The target is a DNA methylase adenine-specific domain-containing protein from Enterobacterales.

Target sequence: MLGLAQEPGDFLGSVFMRLELDNKDLQQFFTPWSVARMMAEMQLHDAAGLLQTQPFVTLCEPCCGAGCITLAAADVLRELGHDPLCSLWVYAIDIDPLATVMAYIQLSLSGIPAAVTIGNALHDDGNKRTRYTPAHYLGNWSARLREAELIAA

Starting nanobody, numbered sequentially along the chain: QVQLVESGGALVQPGGSLRLSCAASGFTFSISSTRWYRQAPGKEREWVATINLILDFTAYEDSVKGRFTISRDDARNTVYLQMNSLKPEDTAVYYCAKENGGILNHPSGYSWGQGTQVTVSS

Folding the sequences together gives this model.
Amino acid sequence: MLGLAQEPGDFLGSVFMRLELDNKDLQQFFTPWSVARMMAEMQLHDAAGLLQTQPFVTLCEPCCGAGCITLAAADVLRELGHDPLCSLWVYAIDIDPLATVMAYIQLSLSGIPAAVTIGNALHDDGNKRTRYTPAHYLGNWSARLREAELIAA
Amino acid sequence: QVQLVESGGALVQPGGSLRLSCAASGFTFSISSTRWYRQAPGKEREWVATINLILDFTAYEDSVKGRFTISRDDARNTVYLQMNSLKPEDTAVYYCAKENGGILNHPSGYSWGQGTQVTVSS
Repeated sequence: MLGLAQEPGDFLGSVFMRLELDNKDLQQFFTPWSVARMMAEMQLHDAAGLLQTQPFVTLCEPCCGAGCITLAAADVLRELGHDPLCSLWVYAIDIDPLATVMAYIQLSLSGIPAAVTIGNALHDDGNKRTRYTPAHYLGNWSARLREAELIAA
Repeated sequence: QVQLVESGGALVQPGGSLRLSCAASGFTFSISSTRWYRQAPGKEREWVATINLILDFTAYEDSVKGRFTISRDDARNTVYLQMNSLKPEDTAVYYCAKENGGILNHPSGYSWGQGTQVTVSS
């Protein structure tokens, strides 16, 4: 096991640095953990209140990079007393295909239910390049999200 | 903020068909649903149909199931409502709505179009 469930930070990024992988292109997709935490705390500012009246929240990560902010968001929810496996669903998008592959790997290994898309967050040109993490399927998230949409209607 | 413009409303005979369009401009998030509502004179606005392309689903109010189809043009930021087998009770102003952006599943509100009149009468 890669140990992702036991570490609070960006495990994949730390592994790349420990292995001294010589690739500037990979490094540009990783956000320092303290910055990722700060951004996640701002994005989830209202999450505790929302989770009093609904079973989960969704997070849209435009320009997601390798998914570091999403990993930090899962940590913030745990600190608020919620299980991100049941209470967080993520839409992650980046125009760079390498970033999205890295995000998909990280979110999949961390058990985060997500749709990861290669595309432009400002104008989606289709869903043809979307991959869903294993947790998305295992948690039956398509049905959960559809049901929430119908209740809101 | 997104701006929405509906079009395609007309006068048709019972049993006829119309296709409504909802063209969006401005900033949108791809995760947000697009919805159709309608409001008959003297009645409250009611939900008709929803499409969400990221979650790959559509949904319809019971009275329009099998007659109406919501779809989106992949190449455009336009959502359609194909209305077949129209009945006099379908007479209403039809509005499309889209969530103003949001990071959490609690948007800050909806953007609405100005509506398009559909009239079904002999």

Every structure and outcome described here is computed, so what is said about binding is prediction rather than measurement.

The first variant, L55I in the binder's CDR2, scores above the starting design and becomes the parent. Leu55 rests against the target's Trp89 and Leu145, whereas Ile55 keeps Leu145 and trades Trp89 for Glu149. Nearby, binder Asp56 gains a backbone hydrogen bond to target Arg146, and binder Phe57 takes over from Trp47 in touching target Leu150. Moving the side chain's branch closer to the backbone may seat CDR2 better along this target helix.

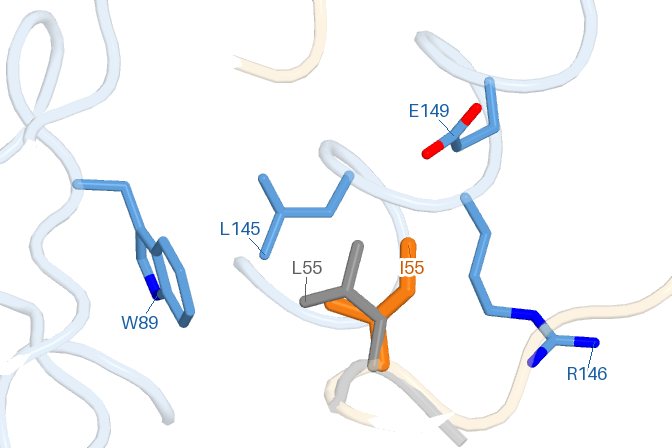
L55I, with the old side chain in gray, the new one in orange, and target Trp89, Leu145, Arg146 and Glu149 in blue. These views use one predicted model apiece and draw its polar contacts as dashes; a bond that most other predictions lack is treated as absent in the text.

F57R, also in CDR2, scores far below the parent. The phenylalanine ring lies across target Arg146, Glu149 and Leu150, and with arginine the binder cannot be placed reliably. Charged residues have nonpolar stems that a ring can cover, so the replacement probably gives up useful packing while bringing a positive charge near Arg146.

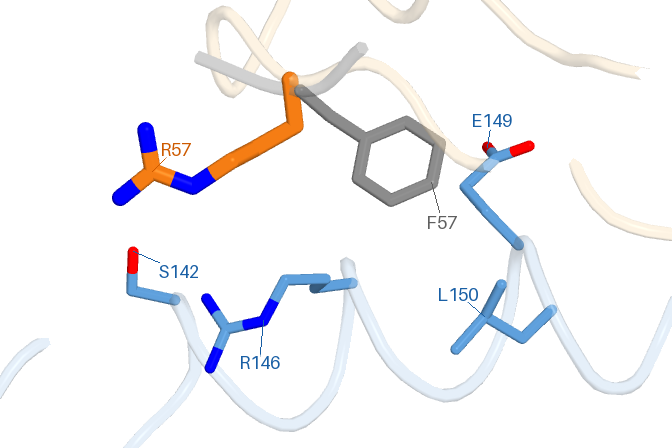
F57R with target Arg146, Glu149 and Leu150.

With S30R+F57Y, the variant scores below the parent. In CDR1, Ser30 hydrogen-bonds to target Tyr91. Arg30 loses that bond and forms a salt bridge with target Asp124, but also approaches the like charge of target Lys128. Meanwhile, Tyr57 keeps target Arg146 and Glu149 but loses Leu150. Either replacement could be responsible, and a new salt bridge evidently does not guarantee a gain.

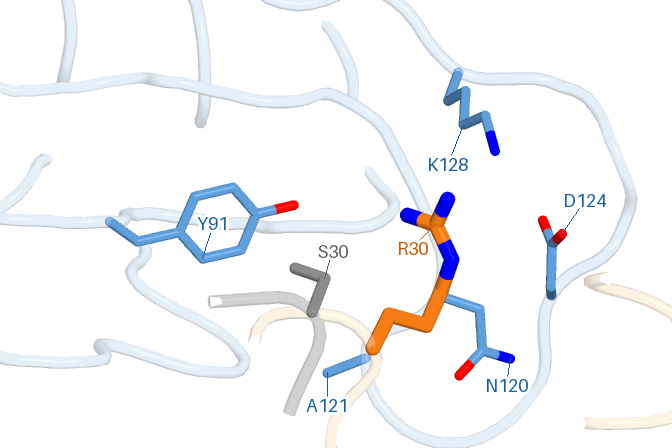
S30R with target Tyr91, Asp124 and Lys128.

The pair F57N+I103F scores far below the parent and yields no trustworthy pose. Asparagine takes away the ring at position 57. In CDR3, phenylalanine adds bulk where Ile103 fits against target Leu145 and Glu149 and makes a backbone hydrogen bond to target Thr58. Lost packing and crowding are both plausible, but this variant cannot separate them.

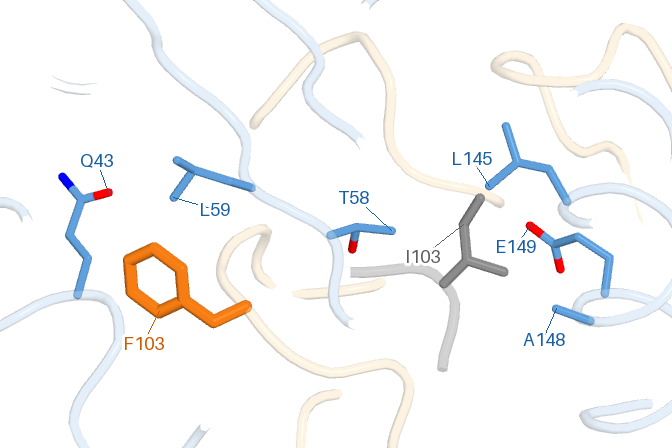
I103F laid onto the parent's pose, with target Thr58, Leu145 and Glu149.

N52H+I55D changes CDR2 twice and scores far below the parent. Binder Asn52 hydrogen-bonds to target Glu149, and Ile55 touches both that glutamate and target Leu145. The variant's placement is too uncertain to give new contacts. Aspartate would put a negative charge beside Glu149 and histidine might disrupt the hydrogen bond, so both are suspect.

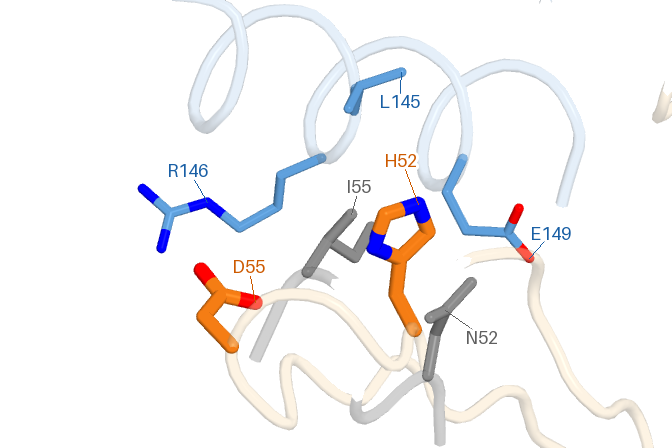
N52H+I55D with target Leu145, Arg146 and Glu149.

On its own, F57G scores far below the parent, leaving no dependable model of the complex. Glycine has no side chain to cover target Arg146, Glu149 and Leu150, and it loosens the backbone. Since it adds neither charge nor bulk, the result suggests that the ring itself contributes to predicted binding.

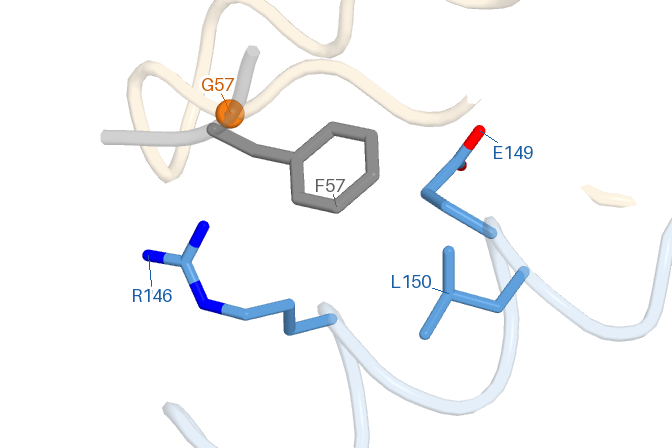
F57G with target Arg146, Glu149 and Leu150.

At the same position, F57I scores below the parent. Isoleucine still meets target Arg146 and Glu149 but no longer reaches Leu150. The drop is smaller than with arginine or glycine, which fits a site that prefers a nonpolar side chain, ideally one as broad as phenylalanine.

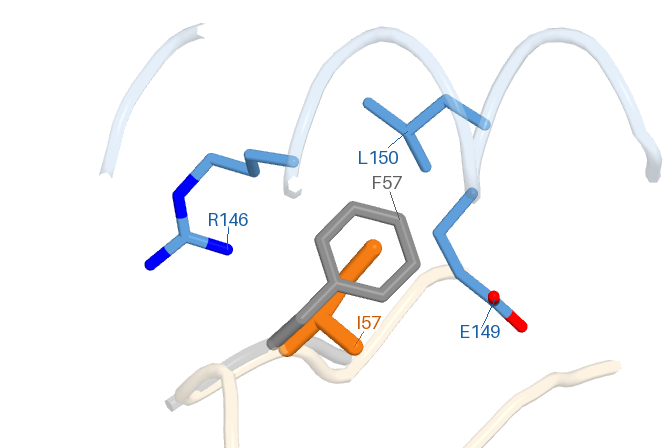
F57I with target Arg146, Glu149 and Leu150.

The I55Y variant scores below the parent. Ile55 sits against target Leu145 and Glu149, while tyrosine gives no clear binding arrangement. A long ring with a polar tip may be too large for a spot that accommodates leucine and isoleucine.

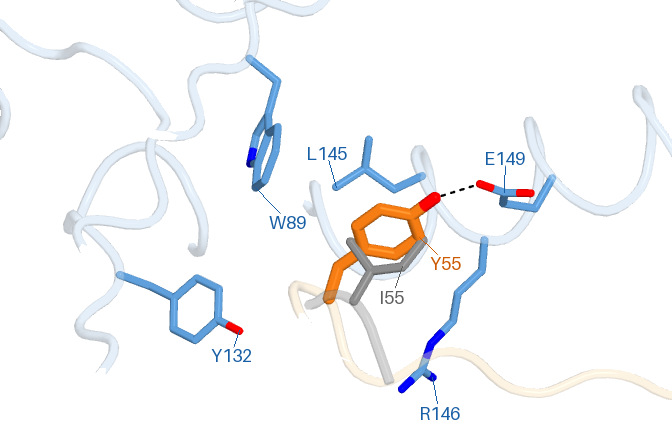
I55Y with target Trp89, Tyr132, Leu145 and Glu149.

T50H, at the start of CDR2, scores below the parent. Binder Thr50 only grazes target Glu149, yet with histidine the pose becomes uncertain. There is little contact to lose, so the likelier difficulty is finding room for the ring.

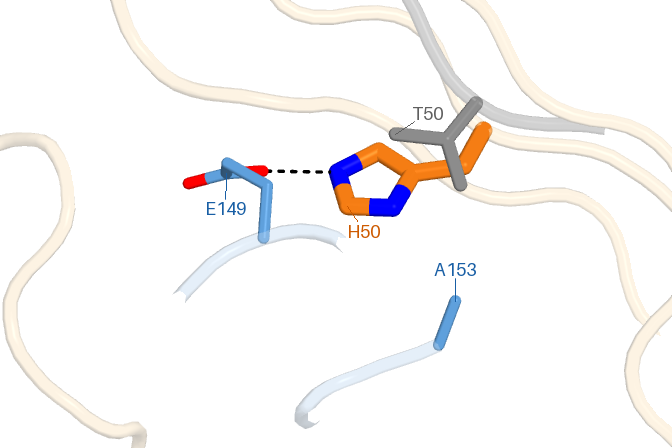
T50H with target Glu149 and Ala153.

In CDR1, T28F scores about level with the parent and is not kept. Thr28 makes only glancing contact with target Ala121, whereas Phe28 leans on target Leu122. Elsewhere, binder Gly102 gains a backbone hydrogen bond with target Cys60, and binder Ile55 loses touch with target Glu149. These changes may offset one another or simply matter little.

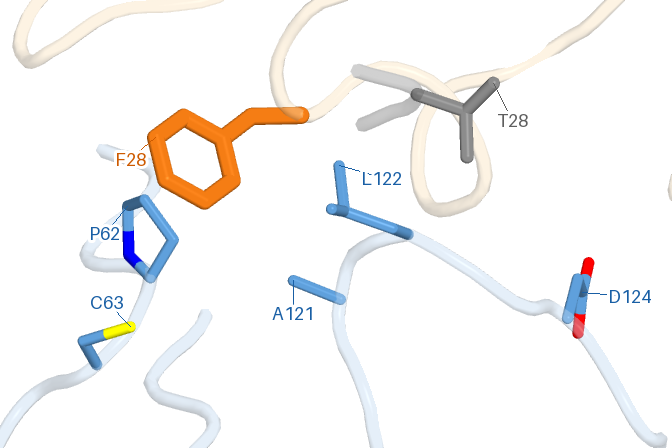
T28F with target Ala121 and Leu122.

G102L, in CDR3, scores above the parent and is carried forward alongside L55I. Glycine scarcely reaches target Thr58, but leucine nestles against target Gln43 and Pro62, and its backbone hydrogen-bonds to that of target Cys60. The pose also shifts. Binder Phe29 and Ser30 gain contacts with target Ala121, and binder Ile54 with target Trp89, while Ser30 loses its hydrogen bond to target Tyr91 and binder Ile31 leaves Cys60 and Trp89. Leucine probably fills unused space and steadies the loop, though the wider rearrangement may contribute too.

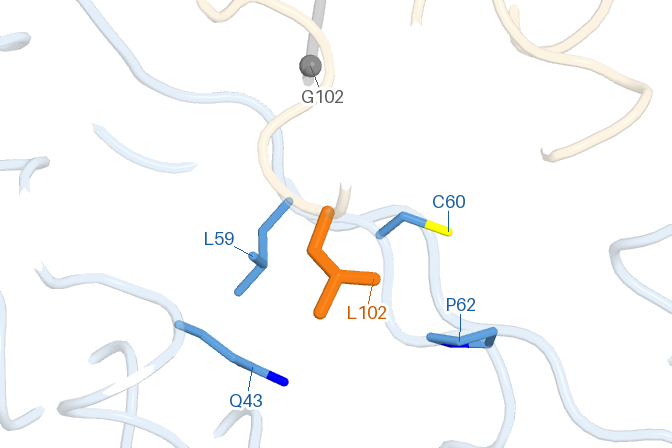
G102L, with the old binder laid onto the new pose, beside target Gln43, Cys60 and Pro62.

Against this new parent, L53P scores about the same and is set aside. Neither side chain at this CDR2 position holds a lasting contact with the target, which may explain the tolerance. Binder Phe29 loses its contact with target Cys60, and binder Asp56 its backbone bond to target Arg146, at no evident cost.

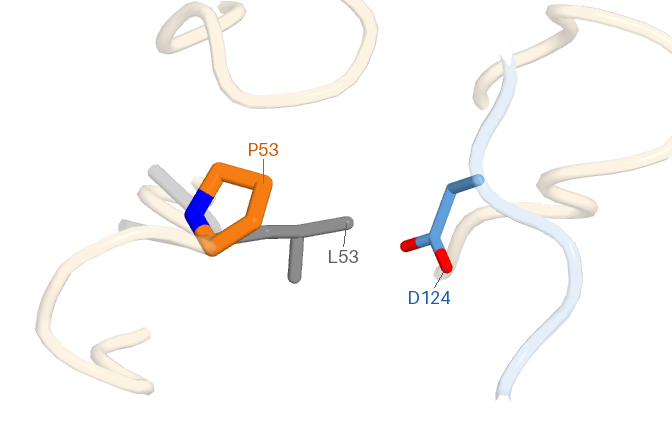
L53P with target Asp124.

Together, the CDR1 replacements I31Y+R35M score far below the parent, and the binder has no well-defined placement. In the parent, Ile31 lies against target Tyr91, while Arg35 forms a salt bridge with target Glu149 and hydrogen-bonds to the backbone of target Ala152. Methionine cannot reproduce those polar interactions, and tyrosine may crowd the space around position 31. How much each costs is unresolved.

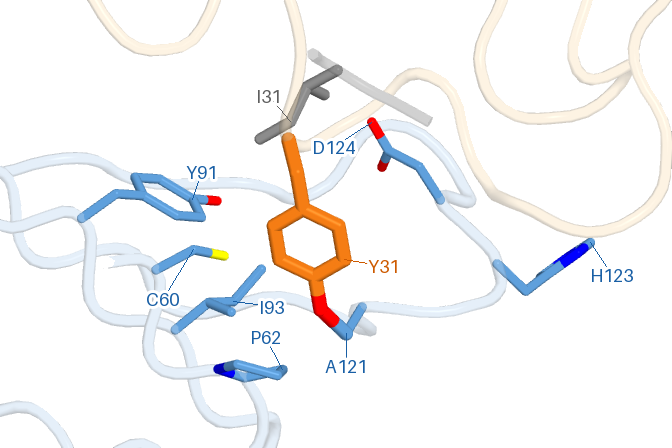
I31Y with target Cys60, Tyr91 and Ala121.

Y110W, in CDR3, scores roughly even with the parent, which stays as it is. Neither aromatic residue consistently touches the target, so an unchanged outcome is reasonable, even though binder Ile103 loses contact with target Val57.

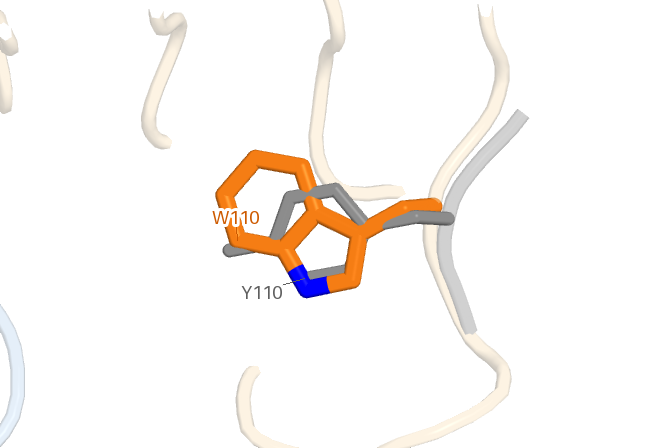
Y110W, with no target residue close enough to be drawn.

The combination N52H+F57Y scores far below the parent. His52 still touches target Glu149 but lacks the hydrogen bond that asparagine makes, while Tyr57 this time retains the contacts of phenylalanine. Binder Arg35 also lets go of target Ala152, and binder Ile55 loses a backbone bond to target Arg146. Disrupted hydrogen bonding along this helix is a plausible cause. However, neither replacement is tested alone, and each also appears in another variant that scores below its parent.

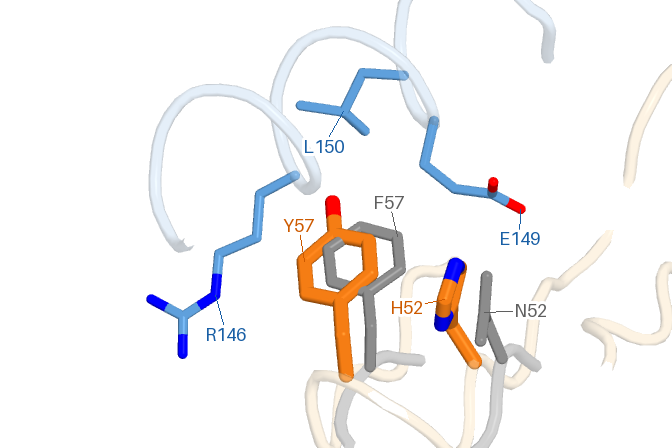
N52H+F57Y with target Arg146, Glu149 and Leu150.

E99S+Y110W, both in CDR3, scores above the parent, and both replacements are kept. Binder Glu99 holds a negative charge close to target Glu149, whereas Ser99 makes no stable target contact, and neither does Trp110. Binder Asn105 gains hydrogen bonds to target Thr58, although binder Leu104 stops packing there and binder Arg72 loses a salt bridge with target Asp124. Because Y110W alone makes little difference to the same parent, E99S is the likely source of the gain, presumably by relieving repulsion.

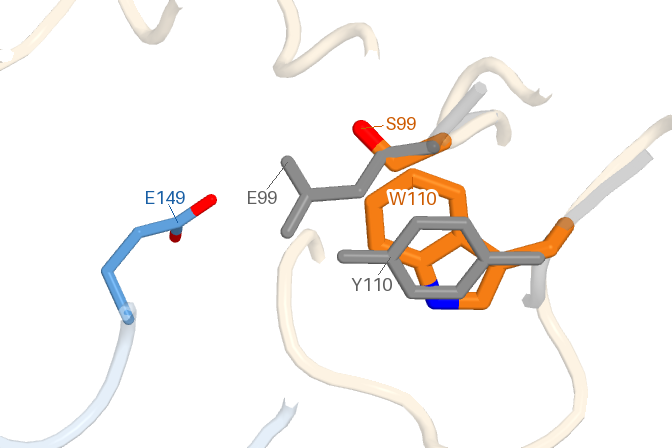
E99S+Y110W with target Glu149.

The best design overall is L55I+E99S+G102L+Y110W. It scores far above the starting nanobody, and its interface is predicted with moderate confidence.

Final sequence: QVQLVESGGALVQPGGSLRLSCAASGFTFSISSTRWYRQAPGKEREWVATINLIIDFTAYEDSVKGRFTISRDDARNTVYLQMNSLKPEDTAVYYCAKSNGLILNHPSGWSWGQGTQVTVSS

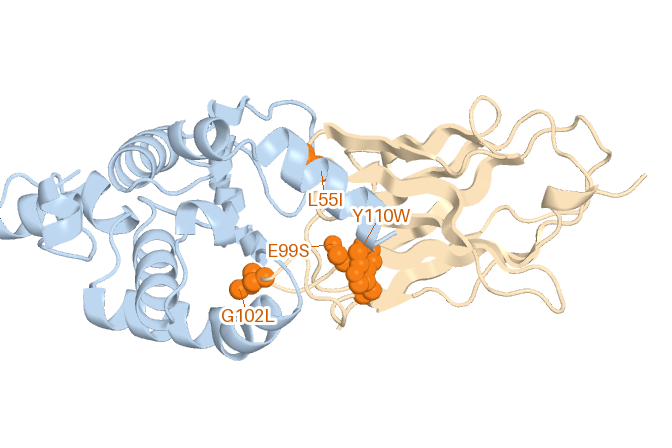
The final complex, with the target in pale blue, the binder in pale orange and the side chains that differ from the start as orange spheres.

The predictions favor a binder that covers the target helix from Leu145 to Leu150 with well-fitted nonpolar side chains, namely a compact isoleucine at binder position 55 and phenylalanine at 57. They also favor polar partners for target Glu149, supplied by binder Ser33, Arg35 and Asn52, with a small neutral residue at 99. In CDR3, leucine at 102 suits the surface formed by target Gln43 and Pro62, while binder residues 102, 104 and 105 hydrogen-bond to the target strand at Thr58 and Cys60. In the model, binder Phe27 and Phe29 also cover target Leu122, and binder Ile31 and Ile54 cover target Tyr91, though none of these is tested alone.

The predictions argue against negative charge near target Glu149, rings at binder positions 50 and 55, and giving up Phe57, especially for arginine or glycine. Replacing binder Arg35 or Asn52 also looks risky, although that evidence comes only from paired replacements. Binder positions 28, 53 and 110 tolerate the replacements tried, but these bring no predicted gain on their own.